Ranked variants of a nanobody against a DUF6036 domain-containing protein

The target is a DUF6036 domain-containing protein from Microbacteriaceae.

Target sequence: MTRFDRDGLEQGLRQLIPKLRTRGGRSGLRIVGGAALALRYFDRESTVDIDAHPIGDAKQVLAAGRAVSLENGWPDDWLNDLAAGFIPEYGATRVEWETIYDDGEVVIQVASAEAMLVMKLRANRPGRDDTDIAKLMALCGIASVSEAEELYESYYAGEVLPDRAIRMVTHILAVGIPAVPPRPPAADLG

Starting nanobody, numbered sequentially rather than by an antibody scheme: QVQLVESGGGLVQAGGSLRLSCAASGFTFSLSIMAWFRRAPGKEREFVAYITLFGSITEYTDSVKGRFTISRDHAKNTVSLQMNSLRPEDTAVYYCAKLSYAGDDQPQYWGQGTRVTVSA

Predicted structure:
Amino acid sequence: MTRFDRDGLEQGLRQLIPKLRTRGGRSGLRIVGGAALALRYFDRESTVDIDAHPIGDAKQVLAAGRAVSLENGWPDDWLNDLAAGFIPEYGATRVEWETIYDDGEVVIQVASAEAMLVMKLRANRPGRDDTDIAKLMALCGIASVSEAEELYESYYAGEVLPDRAIRMVTHILAVGIPAVPPRPPAADLG
Amino acid sequence: QVQLVESGGGLVQAGGSLRLSCAASGFTFSLSIMAWFRRAPGKEREFVAYITLFGSITEYTDSVKGRFTISRDHAKNTVSLQMNSLRPEDTAVYYCAKLSYAGDDQPQYWGQGTRVTVSA
Repeated sequence: MTRFDRDGLEQGLRQLIPKLRTRGGRSGLRIVGGAALALRYFDRESTVDIDAHPIGDAKQVLAAGRAVSLENGWPDDWLNDLAAGFIPEYGATRVEWETIYDDGEVVIQVASAEAMLVMKLRANRPGRDDTDIAKLMALCGIASVSEAEELYESYYAGEVLPDRAIRMVTHILAVGIPAVPPRPPAADLG
Repeated sequence: QVQLVESGGGLVQAGGSLRLSCAASGFTFSLSIMAWFRRAPGKEREFVAYITLFGSITEYTDSVKGRFTISRDHAKNTVSLQMNSLRPEDTAVYYCAKLSYAGDDQPQYWGQGTRVTVSA
């Protein structure tokens, strides 16, 4: 399975950006998942893809991603929009997006640390998300299960924090929330 | 558009107290980590304090611990800094900031600043 470190993610995005330029409009990406974490929030081991919501014409954005994949011999779905259903859309809180690149025509954004945390708590895959959740709890300053529940419910109206996520948060709190991770350098995408 | 407007600065004698306030708009204040930074004459901006979104964690730079208290009011969308036992070295322009995460030392959003002068 092809895996990407932060340098590989930056290289792929640098190749993608020229392909996203369009006449008269803005194009880009709203990135979630492991790529967002590696690009903005903390050093982490490799990820397998860039999971993103396209800005602008989704078919054109995804086609540009496939072109980059072809040029590098990467999987066809290196850039994909498979996480779209996980992005909270109808809660009391809208996801805030942090801009990491903007040249006036192309914009690349990542989800806020809070939004990333609630998406990870909802997914909560055993042995996969626990390290990311602990670091995100440190970044967001979440100090109790009650605070995690309140944050989650603000993004996912009508849902409650799943029992497995409660157990994971409880365990992280009992072991001790890690120190706030060092900030990675600003991504060099231009 | 994010707006952060500081107030409450002024001239105060050493040992005195001052309360700064920051009015926030253009973002989800209740789910944001808020901070104060300061820039002393001839120096770079430095971290003073932050408060987490629920207020359960506060952190301070060592030189102000025990003298300064950060607080927030979700109903008014304000963050405040109570500064007691002021010293001449506290003289600075104080800036309200919205942090992207706890410990963010390069926030993207700041206010215009409010000047605090502490006379000997």

All structures and outcomes described here are computed predictions, not experimental measurements.

The first mutant introduces S100N and Y101E into CDR3 of the starting nanobody, where Ser100 hydrogen-bonds to target Arg40 and Glu98, and Tyr101 rests against target Leu139 and Arg183. Following these mutations, the nanobody is predicted to bind less tightly, so the starting design remains the parent sequence. The mutant cannot be placed reliably on the target. Loss of aromatic packing may contribute, but the two effects cannot be separated.

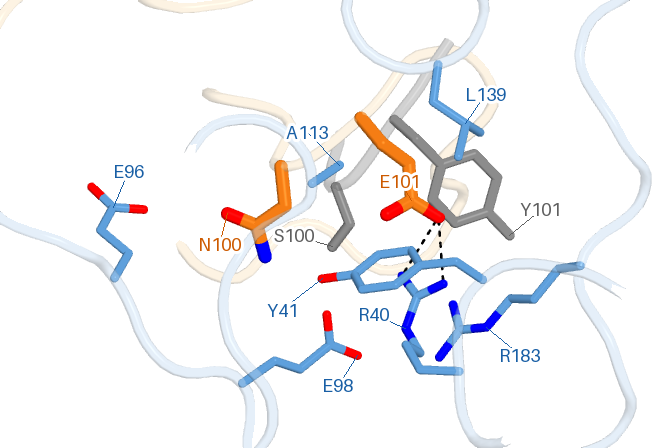
S100N and Y101E near target Arg40, Glu98, Leu139 and Arg183, with old side chains in gray, new ones in orange and target residues in blue. Throughout, dashed lines are the polar contacts of just the one model drawn; the description keeps to bonds found in a majority of the models.

T28Y and S100H replace CDR1 Thr28, which hydrogen-bonds to target Glu96 through both backbone and side chain, and Ser100, the partner of target Arg40 and Glu98. The takeaway for this pair is that predicted binding deteriorates. No dependable complex emerges. Both mutations put a ring in place of a small hydroxyl-bearing side chain, so crowding at either site is plausible.

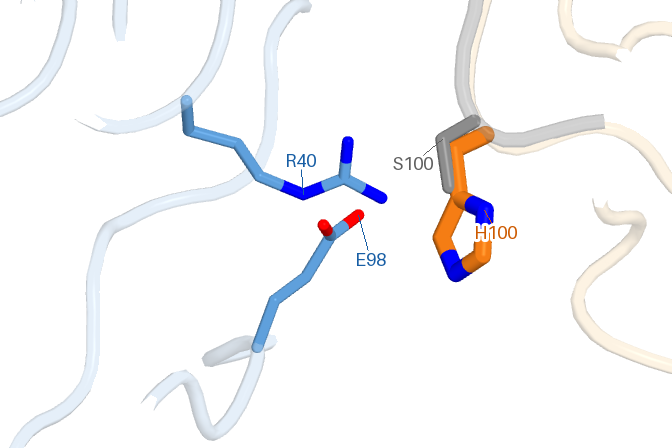
S100H beside target Arg40 and Glu98.

K98T shortens Lys98, at the base of CDR3, which only grazes target Glu96 and Glu98. The K98T mutant is expected to bind the target worse. Its position on the target is uncertain, but the lysine may complement the charge of the two glutamates even without close contact.

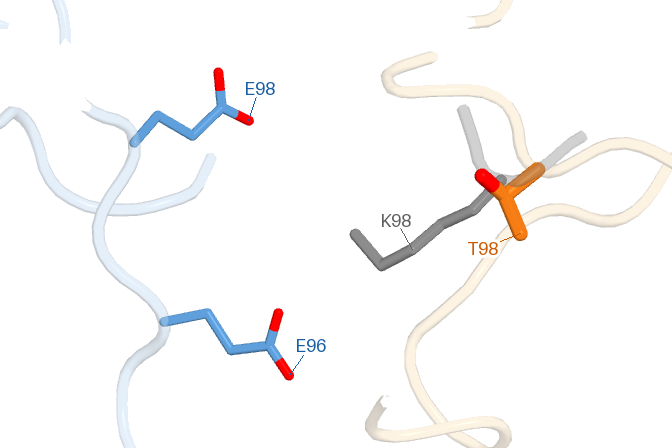
K98T near target Glu96 and Glu98.

T28N and L53I alter Thr28, with its hydrogen bonds to target Glu96, and CDR2 Leu53, which lies just within reach of target Glu114, Cys140 and Leu151. Computed binding improves over the parent sequence, and both mutations are carried forward. Asn28 keeps only the backbone bond to target Glu96, Ile53 settles against target Glu114, and neighboring Phe54 now reaches target Leu151. A closer fit of CDR2 could explain the gain, although neither mutation is tested alone.

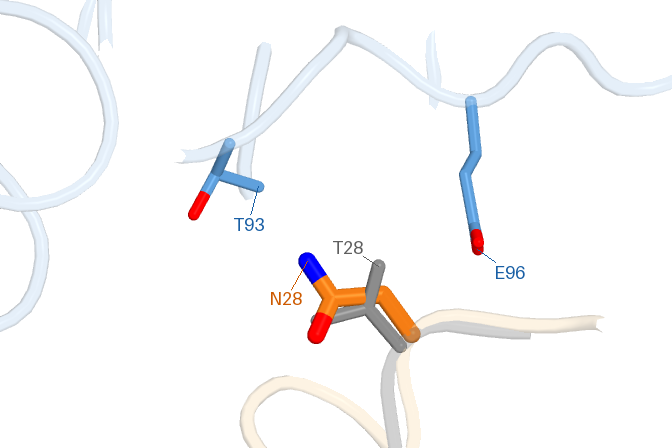
T28N beside target Thr93 and Glu96.

F54Y and Y101D change two aromatic residues. CDR2 Phe54 lies against target Ile142 and the helical residues Glu147, Glu150 and Leu151, while Tyr101 contacts target Leu139 and Arg183 and hydrogen-bonds to the latter. Grafting the pair onto the parent sequence greatly loosens its predicted grip, leaving no trustworthy model of the contacts. The added hydroxyl may fit poorly at position 54, and aspartate is unlikely to replace the packing of a ring at 101.

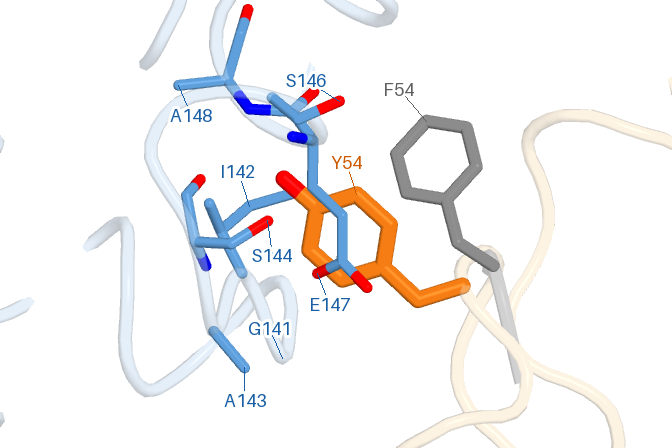
F54Y laid onto the earlier design's pose, near target Ile142, Ala143 and Glu147.

L31V trims CDR1 Leu31, which contacts target Thr93, Leu151 and Tyr155. The direction of predicted binding is upward, and Val31 joins the parent sequence. Valine retains those partners and adds target Glu114. Binder Asn28 also gains contact with target Thr93 and hydrogen bonds to target Glu96 and the Arg94 backbone. The shorter hydrophobic side chain probably lets CDR1 sit closer.

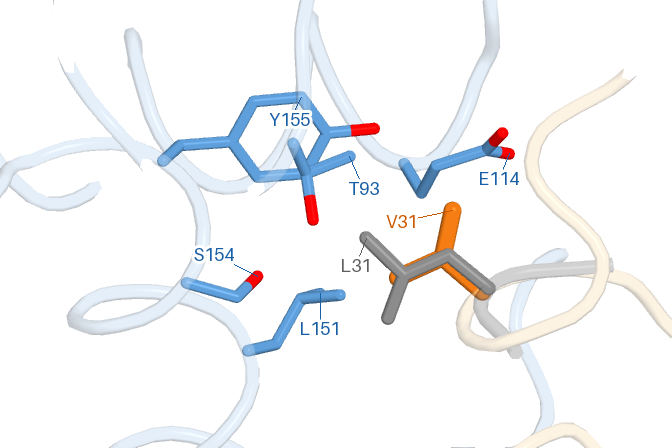
L31V among target Thr93, Glu114, Leu151 and Tyr155.

V31S and F54V shrink both this valine and Phe54, whose contact patches meet at target Leu151. Following these mutations, the nanobody is predicted to bind far less tightly. No binding geometry can be assigned with confidence. Removing nonpolar surface from two loops at once probably undermines the packing around that target leucine.

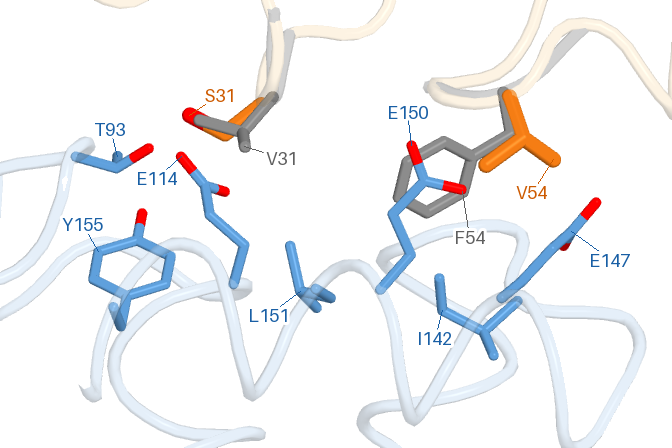
V31S and F54V laid onto the earlier design's pose, near target Ile142, Glu147, Leu151 and Tyr155.

Q106D places an acid at CDR3 Gln106, which only brushes target Arg183. The takeaway for Q106D is that modelled binding deteriorates. Asp106 nevertheless forms a salt bridge with that arginine, binder Lys98 forms another with target Glu96, and binder Ala102 gains packing against target Leu139. Binder Tyr101 gains target Tyr41 but loses target Val180. That shift may be costly, though the contacts do not clearly explain the result.

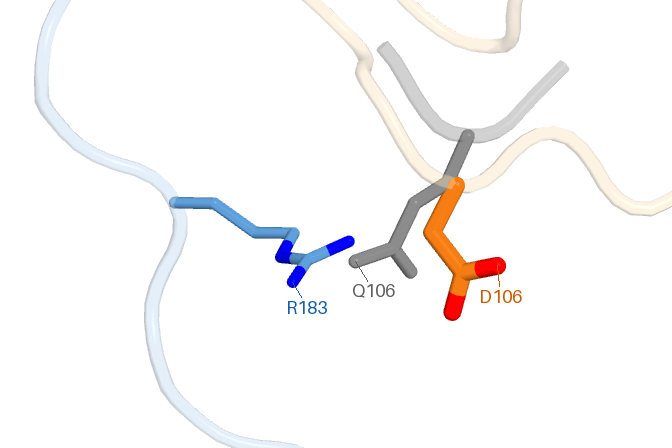
Q106D beside target Arg183.

F54R puts a positive charge in place of the ring that meets target Ile142, Glu147, Glu150 and Leu151. The F54R mutant is expected to bind much worse, and it finds no well-defined position on the target. Despite its glutamates, this site seems to prefer a nonpolar ring, perhaps because they present the hydrocarbon parts of their side chains.

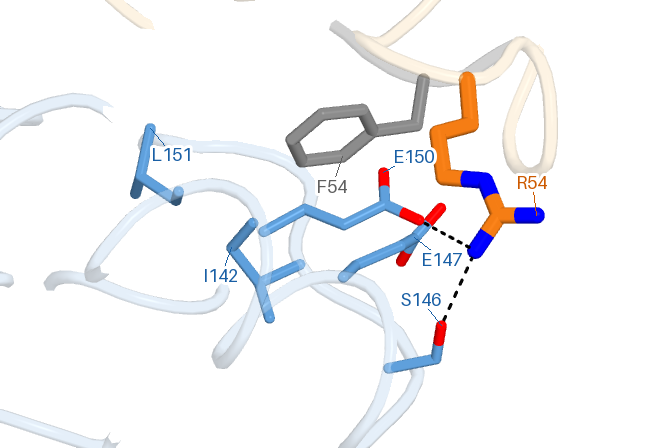
F54R near target Ile142, Glu147, Glu150 and Leu151.

V31L and Q106D restore leucine where Val31 meets target Thr93, Glu114, Leu151 and Tyr155, and again replace the glutamine near target Arg183. Computed binding deteriorates sharply versus the parent sequence. The new contacts cannot be read reliably, but the result agrees with the single-mutation comparisons, which favor Val31 and Gln106.

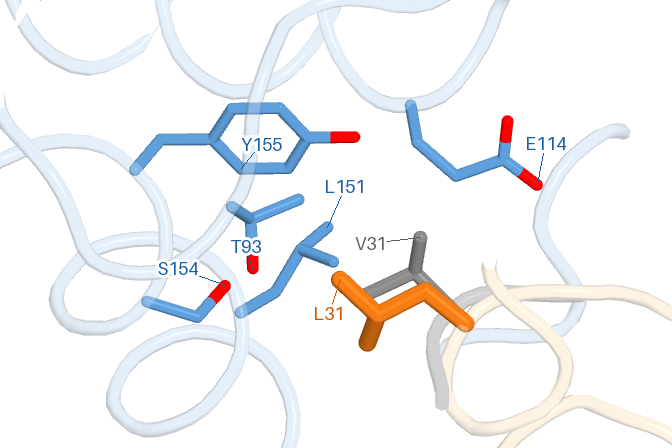
V31L among target Thr93, Glu114, Leu151 and Tyr155.

I57R and S100A replace CDR2 Ile57, which covers target loop residues Gly141 and Ala143, and remove the Ser100 hydroxyl that bonds to target Arg40 and Glu98. Grafting both onto the parent sequence leaves its predicted grip about unchanged, and the pair is not retained. Arg57 has no consistent partner. Ala100 lightly touches target Arg40, Glu98, Ala113 and Glu114, while binder Gln108 gains a hydrogen bond to target Glu98. The mutations could each be neutral, or their effects could cancel.

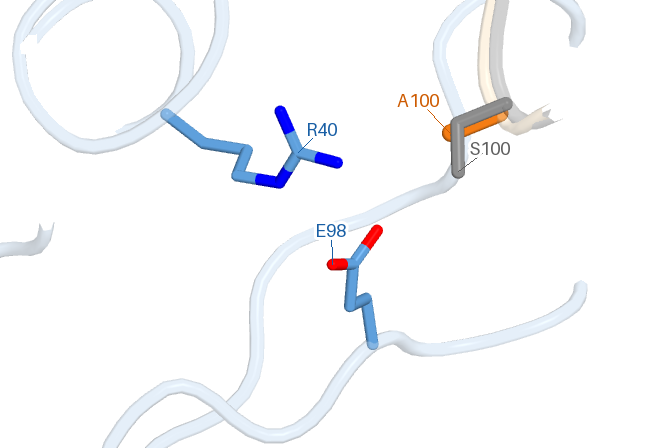
S100A beside target Arg40 and Glu98.

I53N introduces an amide at Ile53, which in the current parent sequence leans on target Cys140. The direction of predicted binding is steeply downward, and the arrangement of the complex becomes uncertain. A polar group here probably gives up water without finding hydrogen bonds in return.

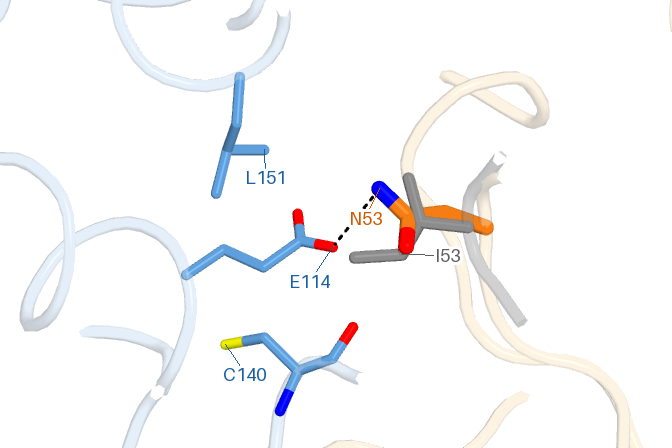
I53N near target Glu114, Cys140 and Leu151.

S56H enlarges CDR2 Ser56, a hydrogen-bond partner of target Glu147. Following S56H, the nanobody is predicted to bind less tightly. His56 keeps the bond and adds packing against the same glutamate, but binder Tyr101 loses contact with target Val180. The larger side chain may shift the nanobody, since the local contacts alone do not account for the decline.

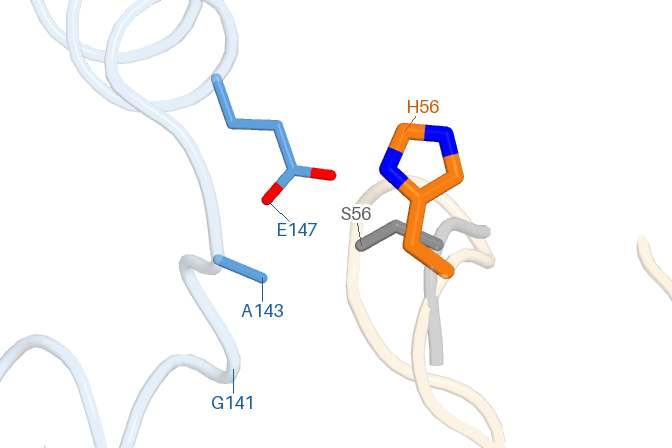
S56H near target Gly141, Ala143 and Glu147.

F54W puts a larger ring where Phe54 contacts target Ile142, Glu147, Glu150 and Leu151. The takeaway here is that computed binding deteriorates. Trp54 keeps the helix contacts and hydrogen-bonds to target Glu150, but no longer meets Ile142. Binder Thr52 and Ile53 also lose target Gly141 and Cys140, respectively, suggesting that the indole lifts CDR2 away from this stretch.

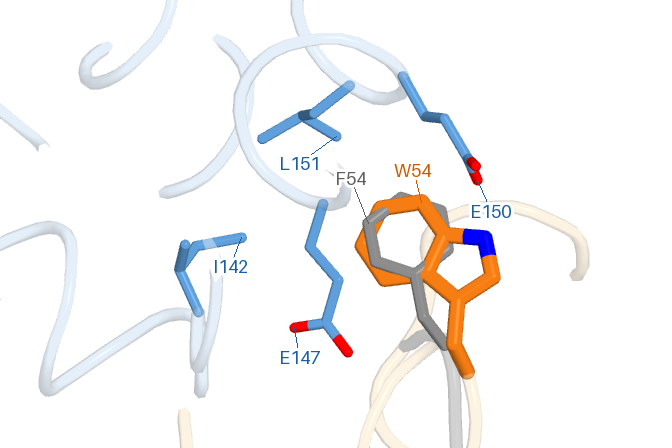
F54W among target Ile142, Glu147, Glu150 and Leu151.

D104W replaces CDR3 Asp104, which forms a salt bridge with target Arg183. The D104W mutant is expected to bind far worse, and no convincing bound structure is obtained. Loss of the charge pair is a likely cause, although the bulk of tryptophan may also matter.

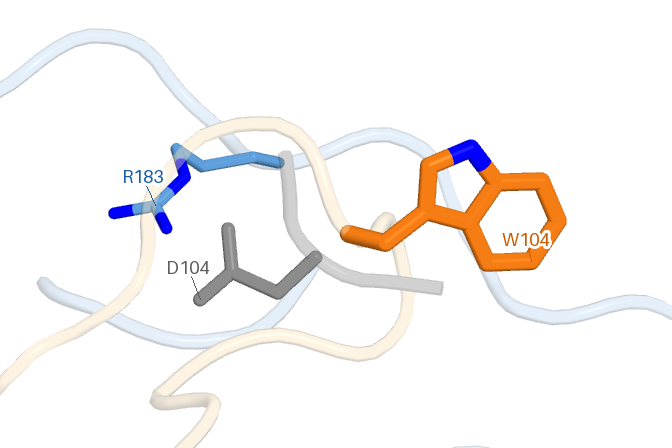
D104W laid onto the earlier design's pose, beside target Arg183.

S100A, now alone, removes the hydrogen bonds from Ser100 to target Arg40 and Glu98. Modelled binding improves over the parent sequence, and Ala100 is carried forward. The alanine again makes only glancing contacts, and binder Gln108 again bonds to target Glu98. The serine's bonds may not have repaid the cost of burying its hydroxyl. Comparison with the earlier double mutant implies that I57R offsets this gain, probably by giving up the packing of Ile57.

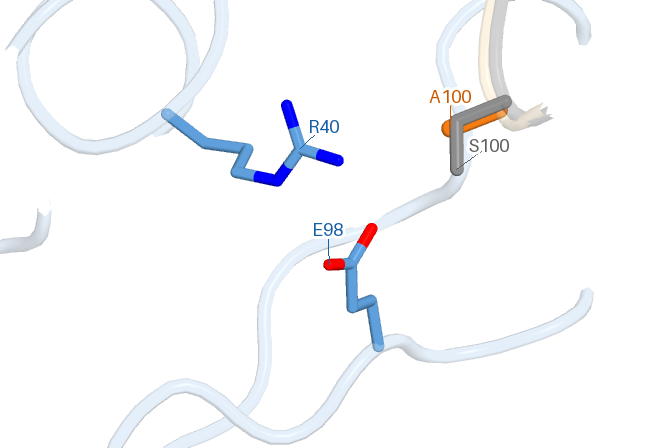
S100A with target Arg40 and Glu98.

S30H and Q108L change CDR1 Ser30, which scarcely reaches target Thr93, and CDR3 Gln108, with its new hydrogen bond to target Glu98. Grafting them onto the parent sequence improves its predicted grip, and both are kept. His30 lies against target Thr93 and hydrogen-bonds to it, while binder Val31 loses that contact. Leu108 rests along target Glu98 in place of the hydrogen bond. Either mutation or both could be responsible, plausibly by burying more surface.

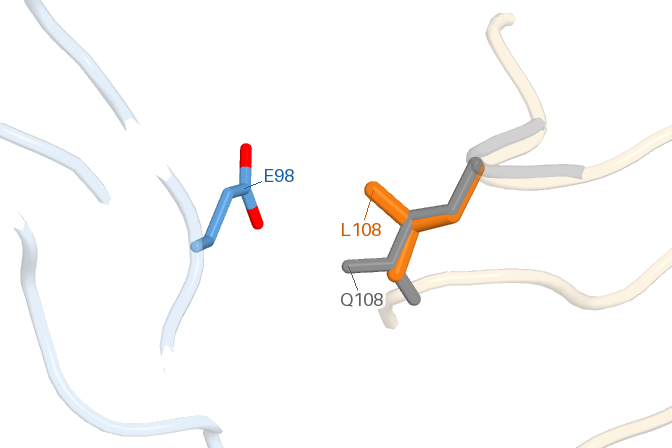
Q108L beside target Glu98.

Q106D is applied to this updated parent sequence, in which Gln106 now sits against target Arg183. The direction of predicted binding is downward. As in the earlier single mutant, Asp106 forms a salt bridge with that arginine while binder Tyr101 loses target Val180. The recurrence suggests that this charge pair comes at the expense of CDR3 packing.

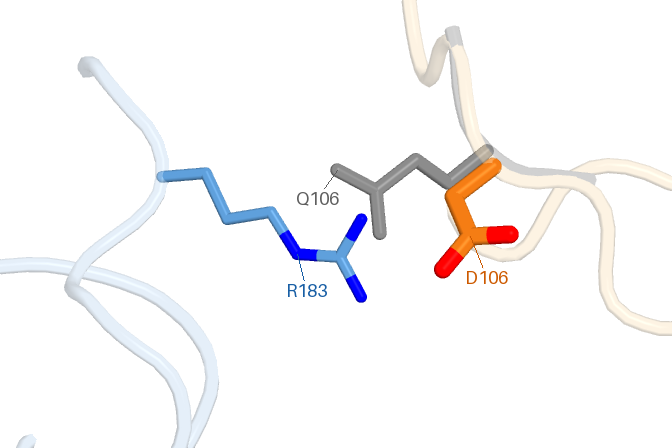
Q106D with target Arg183.

The best design overall carries T28N, S30H, L31V, L53I, S100A and Q108L. It is predicted to bind far better than the starting nanobody, and its interface is modelled with confidence.

Final sequence: QVQLVESGGGLVQAGGSLRLSCAASGFNFHVSIMAWFRRAPGKEREFVAYITIFGSITEYTDSVKGRFTISRDHAKNTVSLQMNSLRPEDTAVYYCAKLAYAGDDQPLYWGQGTRVTVSA

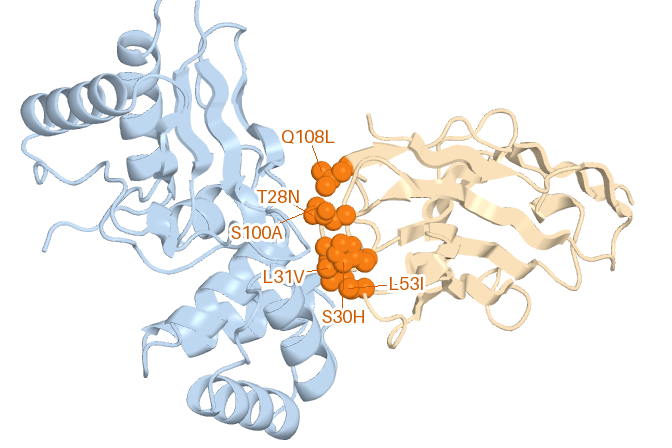
The final complex, with the target in pale blue, the nanobody in pale orange and the side chains that differ from the start as orange spheres.

The predictions favor a binder with a closely sized nonpolar center. Phe54 covers target Ile142 and the helix bearing Glu147, Glu150 and Leu151, and Val31 fits against target Glu114, Leu151 and Tyr155. Position 53 favors isoleucine over asparagine, while binder Ile33, Thr52 and Ile57 line the target from Cys140 to Ala143. In CDR3, alanine is preferred at 100, Tyr101 spans target Leu139 and Val180, Ala102 pairs its backbone with that of target Leu139, and Leu108 lies along target Glu98.

Around this center, the favored design makes polar contacts from Asn28 and His30 to the target loop between Thr93 and Glu96, from a small Ser56 to target Glu147, and from an acidic Asp104 to target Arg183. It also keeps lysine at 98 and a neutral glutamine at 106. The predictions disfavor extra bulk at 31, 54 and 56, arginine at 54 and probably 57, and aspartate at 106. Acids at 101 also fare poorly, though they are seen only in double mutants. On this target, an added salt bridge or hydrogen bond tends not to improve predicted binding when packing in CDR2 or CDR3 is lost along with it.